# Sequence changes in a minibinder against a phytoplasma Lon protease

The target was the proteolytic domain of Lon protease from Aster yellows witches'-broom phytoplasma.

Target sequence: KEKIGSTNGLAYTYFGGDLLPVEVTYYKGKGQLVLTGKLGEVLKESAYTALSFIKANCQNLGIDANIFAENDFHIHLPEAAIPKDGPSAGITIATSLVSAITQKYIKKGLGMTGEITLRGNILAIGGLKEKAIAANRSGLDTIFIPQENLKDIEDIPEEVRNKLNIIPVSNISDVFSQVFVV

Starting binder sequence: GKFTEQEIKEMFQELMPKMVEAFRSGDPRLQDAAFDEFKRKADEVLERNGDEELLKKHAGKIFL

Predicted complex (target, then binder):
Amino acid sequence: KEKIGSTNGLAYTYFGGDLLPVEVTYYKGKGQLVLTGKLGEVLKESAYTALSFIKANCQNLGIDANIFAENDFHIHLPEAAIPKDGPSAGITIATSLVSAITQKYIKKGLGMTGEITLRGNILAIGGLKEKAIAANRSGLDTIFIPQENLKDIEDIPEEVRNKLNIIPVSNISDVFSQVFVV
Amino acid sequence: GKFTEQEIKEMFQELMPKMVEAFRSGDPRLQDAAFDEFKRKADEVLERNGDEELLKKHAGKIFL
Repeated sequence: KEKIGSTNGLAYTYFGGDLLPVEVTYYKGKGQLVLTGKLGEVLKESAYTALSFIKANCQNLGIDANIFAENDFHIHLPEAAIPKDGPSAGITIATSLVSAITQKYIKKGLGMTGEITLRGNILAIGGLKEKAIAANRSGLDTIFIPQENLKDIEDIPEEVRNKLNIIPVSNISDVFSQVFVV
Repeated sequence: GKFTEQEIKEMFQELMPKMVEAFRSGDPRLQDAAFDEFKRKADEVLERNGDEELLKKHAGKIFL
């Protein structure tokens, strides 16, 4: 189902991979970023990095920069009682932020994983095999992964790899060009 | 034999800092190695003990 402000992140746990949506909304405020879901320090820093990237690139994204001064942004990862950490939700957070800000729907059936830099570059992640298995099990048809993880695709069981449309990306602009319903 | 709860607790007390350190390093190979060890131990606990609630108690964390 198409959603605004909610993007499926790919995660892993003691029982293997899992999907974890990253939810974003915003409301009148004074530029605060609110983070909930029992997030660890690396994940919190990813959220700030994603927000800073978007602020710095408003013109290219078609975003009125005043929105950041006039609103608070809330990022929430469900299963609020379960600790979460790691850097690989960066592009997921960025996508949910842009979706919420621009009110653009995110296409259904997508998942993603990747660490985002301040310049919008996408860095390699761990756990690709388990993440891809979870995406396939959950009925996703497409996942976005870092270009640098192409070497790890052969670790994915052939059955899973053949069912998923795996899209390597190296910059967040390549994600944004493909994920929104136009 | 089954692991005692104390053995499971100690096992994951050792592994959790390794997972955190691997994620803070930003190195996906270290992250994968830590995850493989983590998952291998979790699978062994499930196989020997069959108690998912006990495992979740000591190993429940989501890594992204």

All structures were predicted, and the effect of each sequence change was inferred by computation rather than measured.

## 1. M11→I, E52→L and K61→Y

Predicted engagement of the target by this variant intensified greatly, and it became the parent sequence. In binder helix 3, E52 had only grazed target Y14, whereas leucine packed against target F15, a plausible hydrophobic gain. Loop residue 61 kept its contact with target P83, and helix 1 residue 11 stayed outside the interface. No swap could be credited alone.

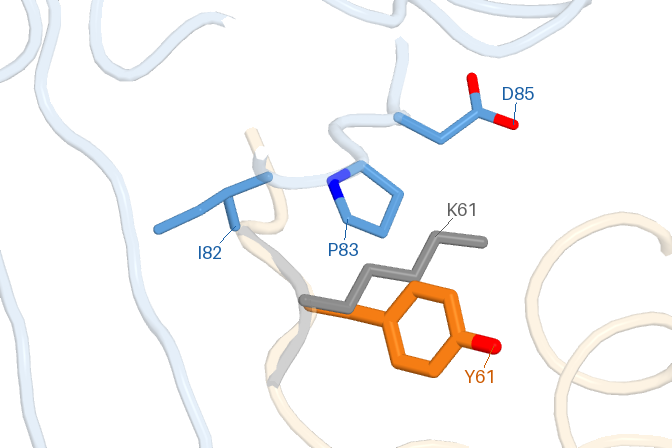
K61→Y near target I82, P83 and D85, with the old side chain gray, the new one orange and target residues blue. Here and below, any dashes link polar atoms that lie close in one sampled model; the text goes by what most predictions agree on, which may be fewer bonds.

## 2. R24→I, P28→Q and F63→D

Once these swaps were made, the predicted interaction was severely undermined. Isoleucine in helix 1 lost R24's salt bridge to target E45, and glutamine in helix 2 left target A124 and I125. In the binder's terminal loop, D63 paired with target K131 but gave up packing on target Y12, and the pose shifted. The new polar contacts apparently could not compensate.

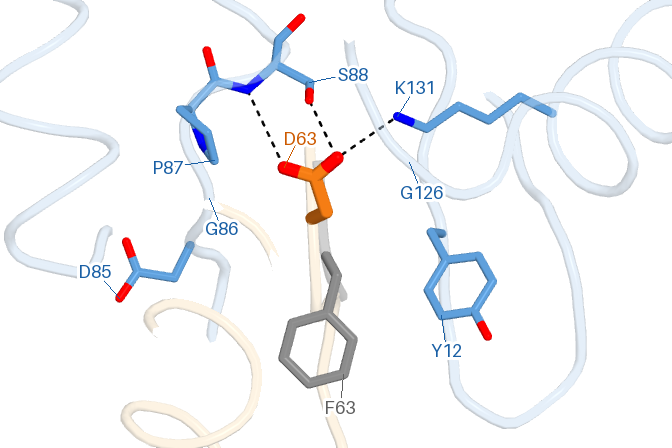
F63→D near target Y12, S88 and K131.

## 3. F23→L, I62→L and F63→S

These swaps seemed to diminish predicted affinity sharply. In the parent, F23 of helix 1 had covered target V42 and D85–P87, while I62 and F63 lay against target I82 and Y12, respectively. The variant could not be placed reliably, so its contacts offered no explanation.

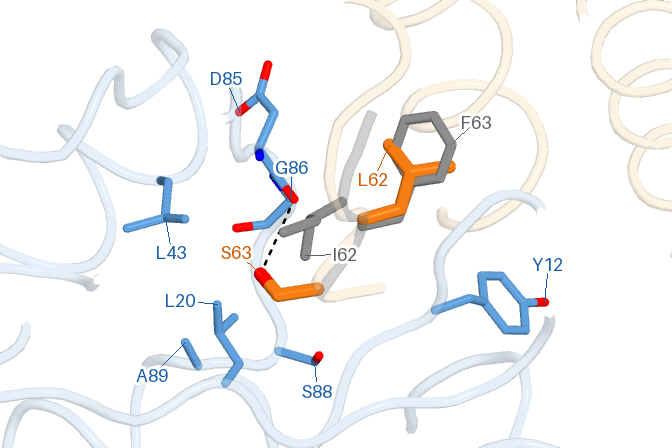
I62→L and F63→S near target Y12, L20 and D85.

## 4. P28→T, K39→Q and L55→T

With these swaps, predicted binding came out about equal to that of the parent sequence, which was retained. Threonine, compact like proline, preserved packing on target A124 and I125. Q39 in helix 2 loosened from target Y14, and T55 in helix 3 lost target F15, suggesting that these contacts were individually dispensable.

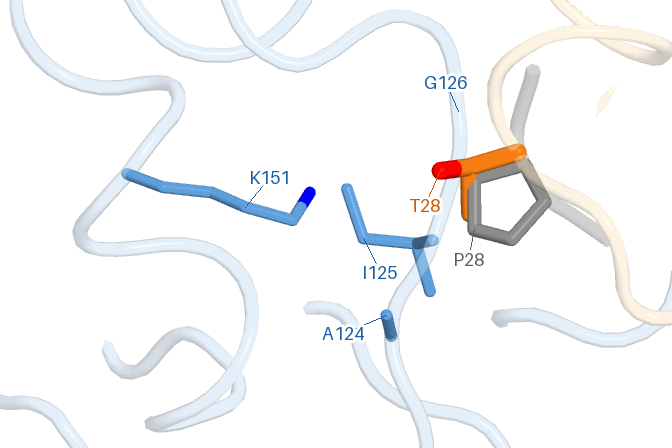
P28→T near target A124 and I125.

## 5. V20→Q, R24→L and F38→L

Predicted affinity was far lower for this variant than for the parent. Leucine at 24 still touched target V42 but could not form the E45 salt bridge. Q20 in helix 1 remained marginal, and although L38 in helix 2 packed on target Y14, binder K39 and D43 lost hold of that ring. Either loss may have contributed.

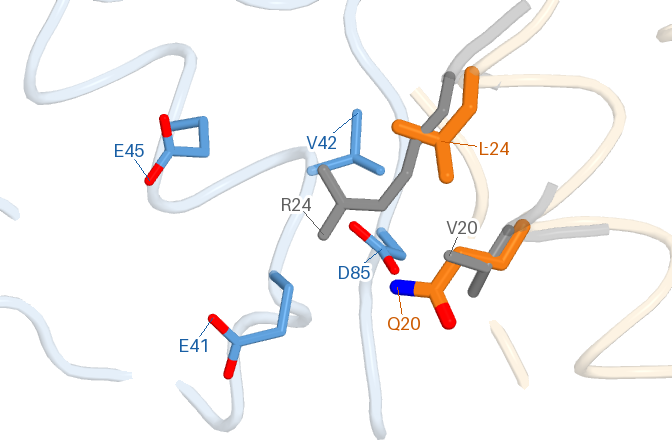
R24→L and V20→Q near target E41, V42, E45 and D85.

## 6. R24→A, A42→P and G60→A

As for this variant, the binder ended up binding much worse in the prediction. Alanine at 24 lost the salt bridge and scarcely reached target V42. P42 still met target Y14, but proline lacks an amide hydrogen and may have strained helix 2. Loop residue A60 gained packing on target I82, evidently not enough.

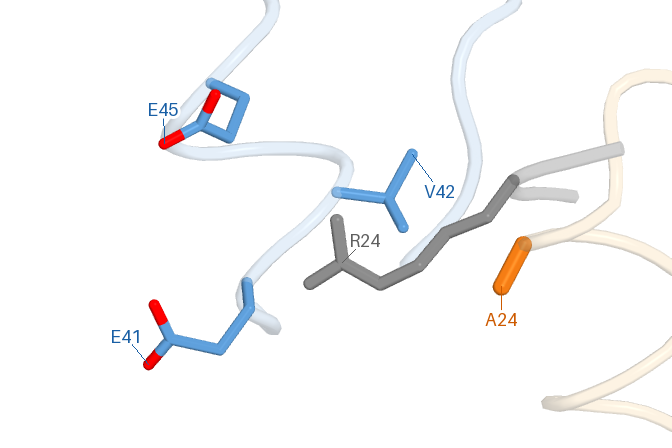
R24→A near target V42 and E45.

## 7. K39→V, I62→E and F63→V

Modelled engagement of the target by this variant waned steeply. V39 and V63 still touched target Y14 and Y12, respectively, and the loop's backbone hydrogen bonds at 62 and 63 survived. However, E62 brought a carboxylate near target D18, probably causing repulsion, and valine offered Y12 less surface than phenylalanine.

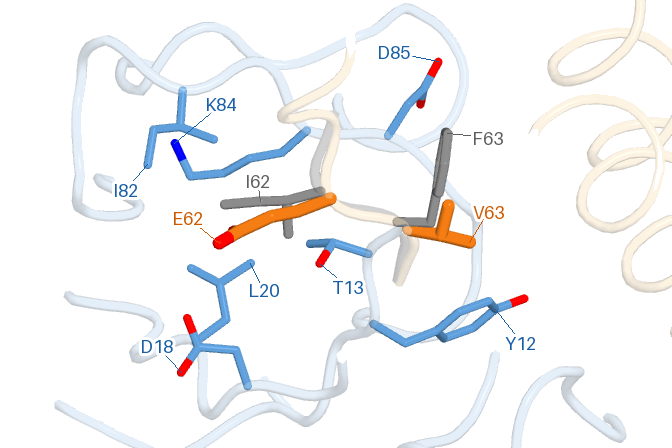
I62→E and F63→V near target Y12, D18 and I82.

## 8. V20→S, P28→N and F63→Y

Once these swaps were introduced, the computed interaction was greatly weakened. S20 was peripheral, N28 hydrogen-bonded to the backbone of target A124, and Y63 kept phenylalanine's contacts with target Y12. The swapped positions thus explained little, although the unchanged binder R24 lost target V42 and E45.

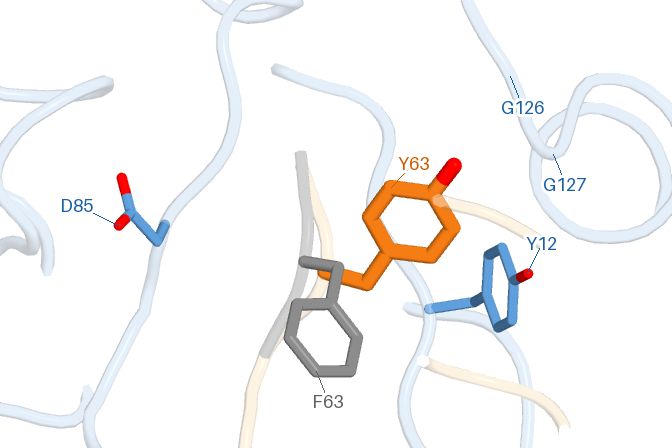
F63→Y near target Y12, D85 and G126.

## 9. P17→E, E37→A and G60→D

These swaps seemed to enhance predicted affinity, and the variant became the new parent sequence. Loop residue 60, previously a glycine skimming the surface, now packed on target F15 and I82, while binder K39 gained a salt bridge to target E130. Positions 17 and 37 made no lasting contact, but glutamate in place of proline, and helix-favoring alanine, may have steadied helices 1 and 2.

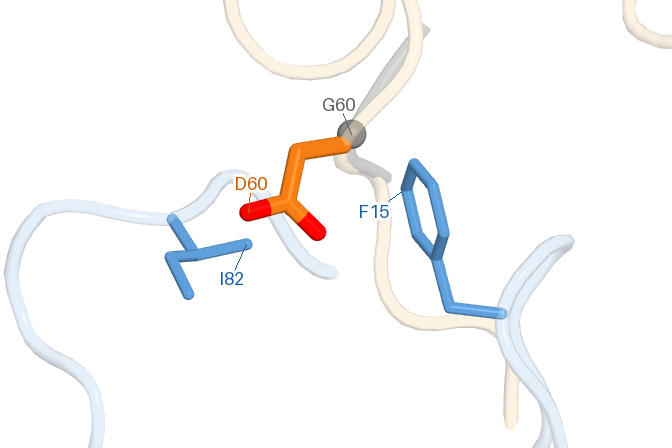
G60→D near target F15 and I82.

## 10. F23→Y, Q31→L and D32→N

With these swaps, predicted binding came out weaker than for the parent. Y23 kept its packing and added a hydrogen bond to the backbone of target D85. In helix 2, N32 still bonded to the backbone of target G127, but L31 could not do so with G126. That missing polar contact was a plausible cause.

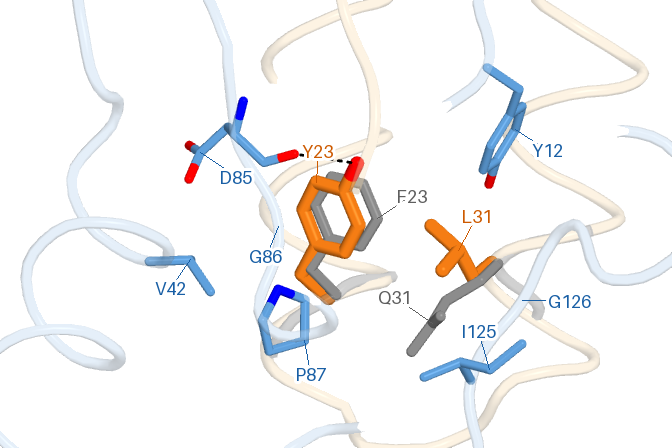
F23→Y and Q31→L near target V42, D85 and G126.

## 11. M16→V, K18→E and Q31→E

Expected affinity for this variant was similar to that of the parent, which stayed in place. Helix 1 positions 16 and 18 had no stable target contact before or after. Unlike leucine, glutamate at 31 preserved the hydrogen bond to target G126, consistent with a preference for a polar group there.

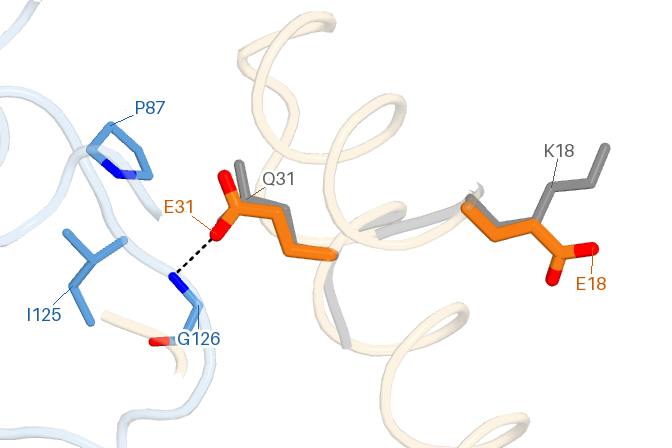
Q31→E and K18→E, with target P87, I125 and G126.

## 12. P28→F, F35→I and F63→L

As for these swaps, the binder was predicted to bind far worse. Bulky F28 abandoned target A124 and I125 for K151. In helix 2, F35 had spanned target Y12–Y14 and E130, but isoleucine reached only Y12, which L63 also still touched. Binder F23 lost most of its packing too, suggesting a poorer overall fit.

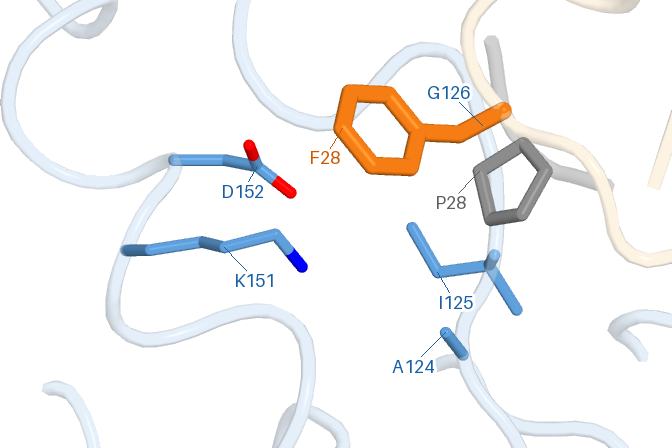
P28→F near target A124, I125 and K151.

## 13. F23→L, F38→L and Y61→D

These swaps seemed to reduce modelled affinity substantially. L23 no longer reached target V42, and L38 only brushed target Y14. D61 stayed against target P83, but neighboring binder D60 lost target I82. Replacing aromatic rings with smaller groups probably thinned the packing, though no single loss was isolated.

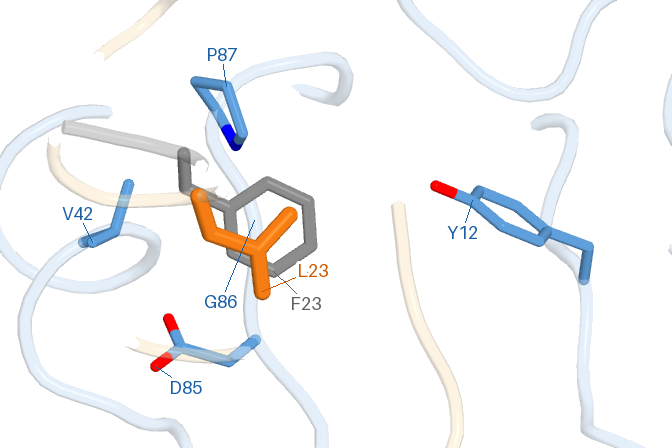
F23→L near target V42, D85 and P87.

## 14. R29→E, K41→R and I62→Y

With these swaps, computed binding came out level with the parent's, and they were not carried forward. Helix 2 positions 29 and 41 remained outside the interface. Y62 kept isoleucine's contacts, reached target A11 and hydrogen-bonded to target D18, so the site appeared to accommodate a larger, uncharged side chain.

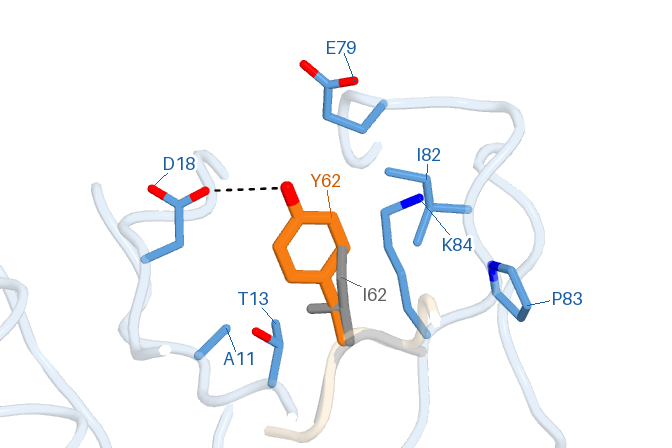
I62→Y near target A11, D18 and I82.

## 15. P28→R, L46→M and I62→T

Predicted affinity was much lower than for the parent. R28 formed a salt bridge with target D152 but approached the like-charged K151, and binder D32 lost its bond to target G127. The smaller T62 gave up target L20, E79 and I82, probably underfilling its site. Helix 2 residue 46 remained marginal.

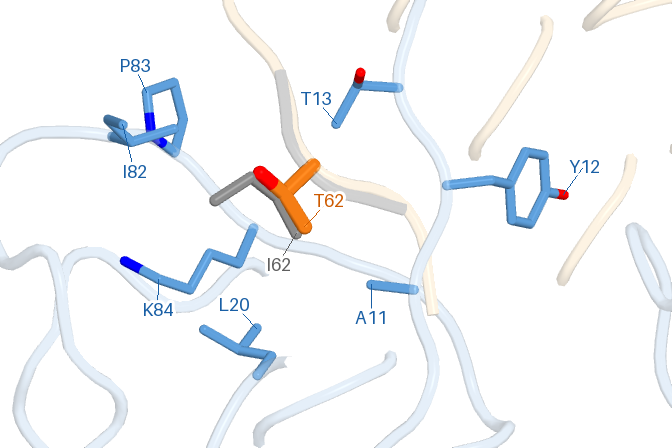
I62→T near target T13, L20 and I82.

## What the predictions favored

The best design was variant 9, which carried M11→I, P17→E, E37→A, E52→L, G60→D and K61→Y and was predicted to bind far better than the start.

Final binder sequence: GKFTEQEIKEIFQELMEKMVEAFRSGDPRLQDAAFDAFKRKADEVLERNGDLELLKKHADYIFL

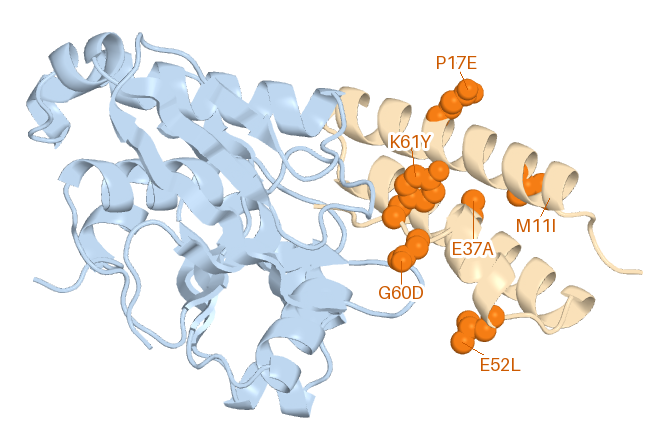
The final complex, with the target pale blue, the binder pale orange and side chains differing from the start as orange spheres.

Because swaps came in groups, the preferences at each position remained inferences. The predictions favored a terminal loop whose residues 62–64 hydrogen-bonded through their backbone to target Y12, P83, D85 and S88. Isoleucine or tyrosine suited 62, and every variant replacing F63 fared much worse. L64, never varied, packed on target A11, L20 and A89.

On the helices, the predictions favored aromatic F23 over target V42 and D85–P87, and F35 and F38 around target Y14, which binder D43 also hydrogen-bonded. Position 28 suited compact proline or threonine, and 31 and 32 suited polar groups able to bond with the target backbone at G126 and G127. Both gains accompanied added packing on target F15.

Changes to avoid included shrinking these aromatic residues, putting an acidic or small residue at 62, and placing bulky side chains at 28. Replacing R24 also consistently accompanied large predicted losses, although it was not among the final design's firm contacts.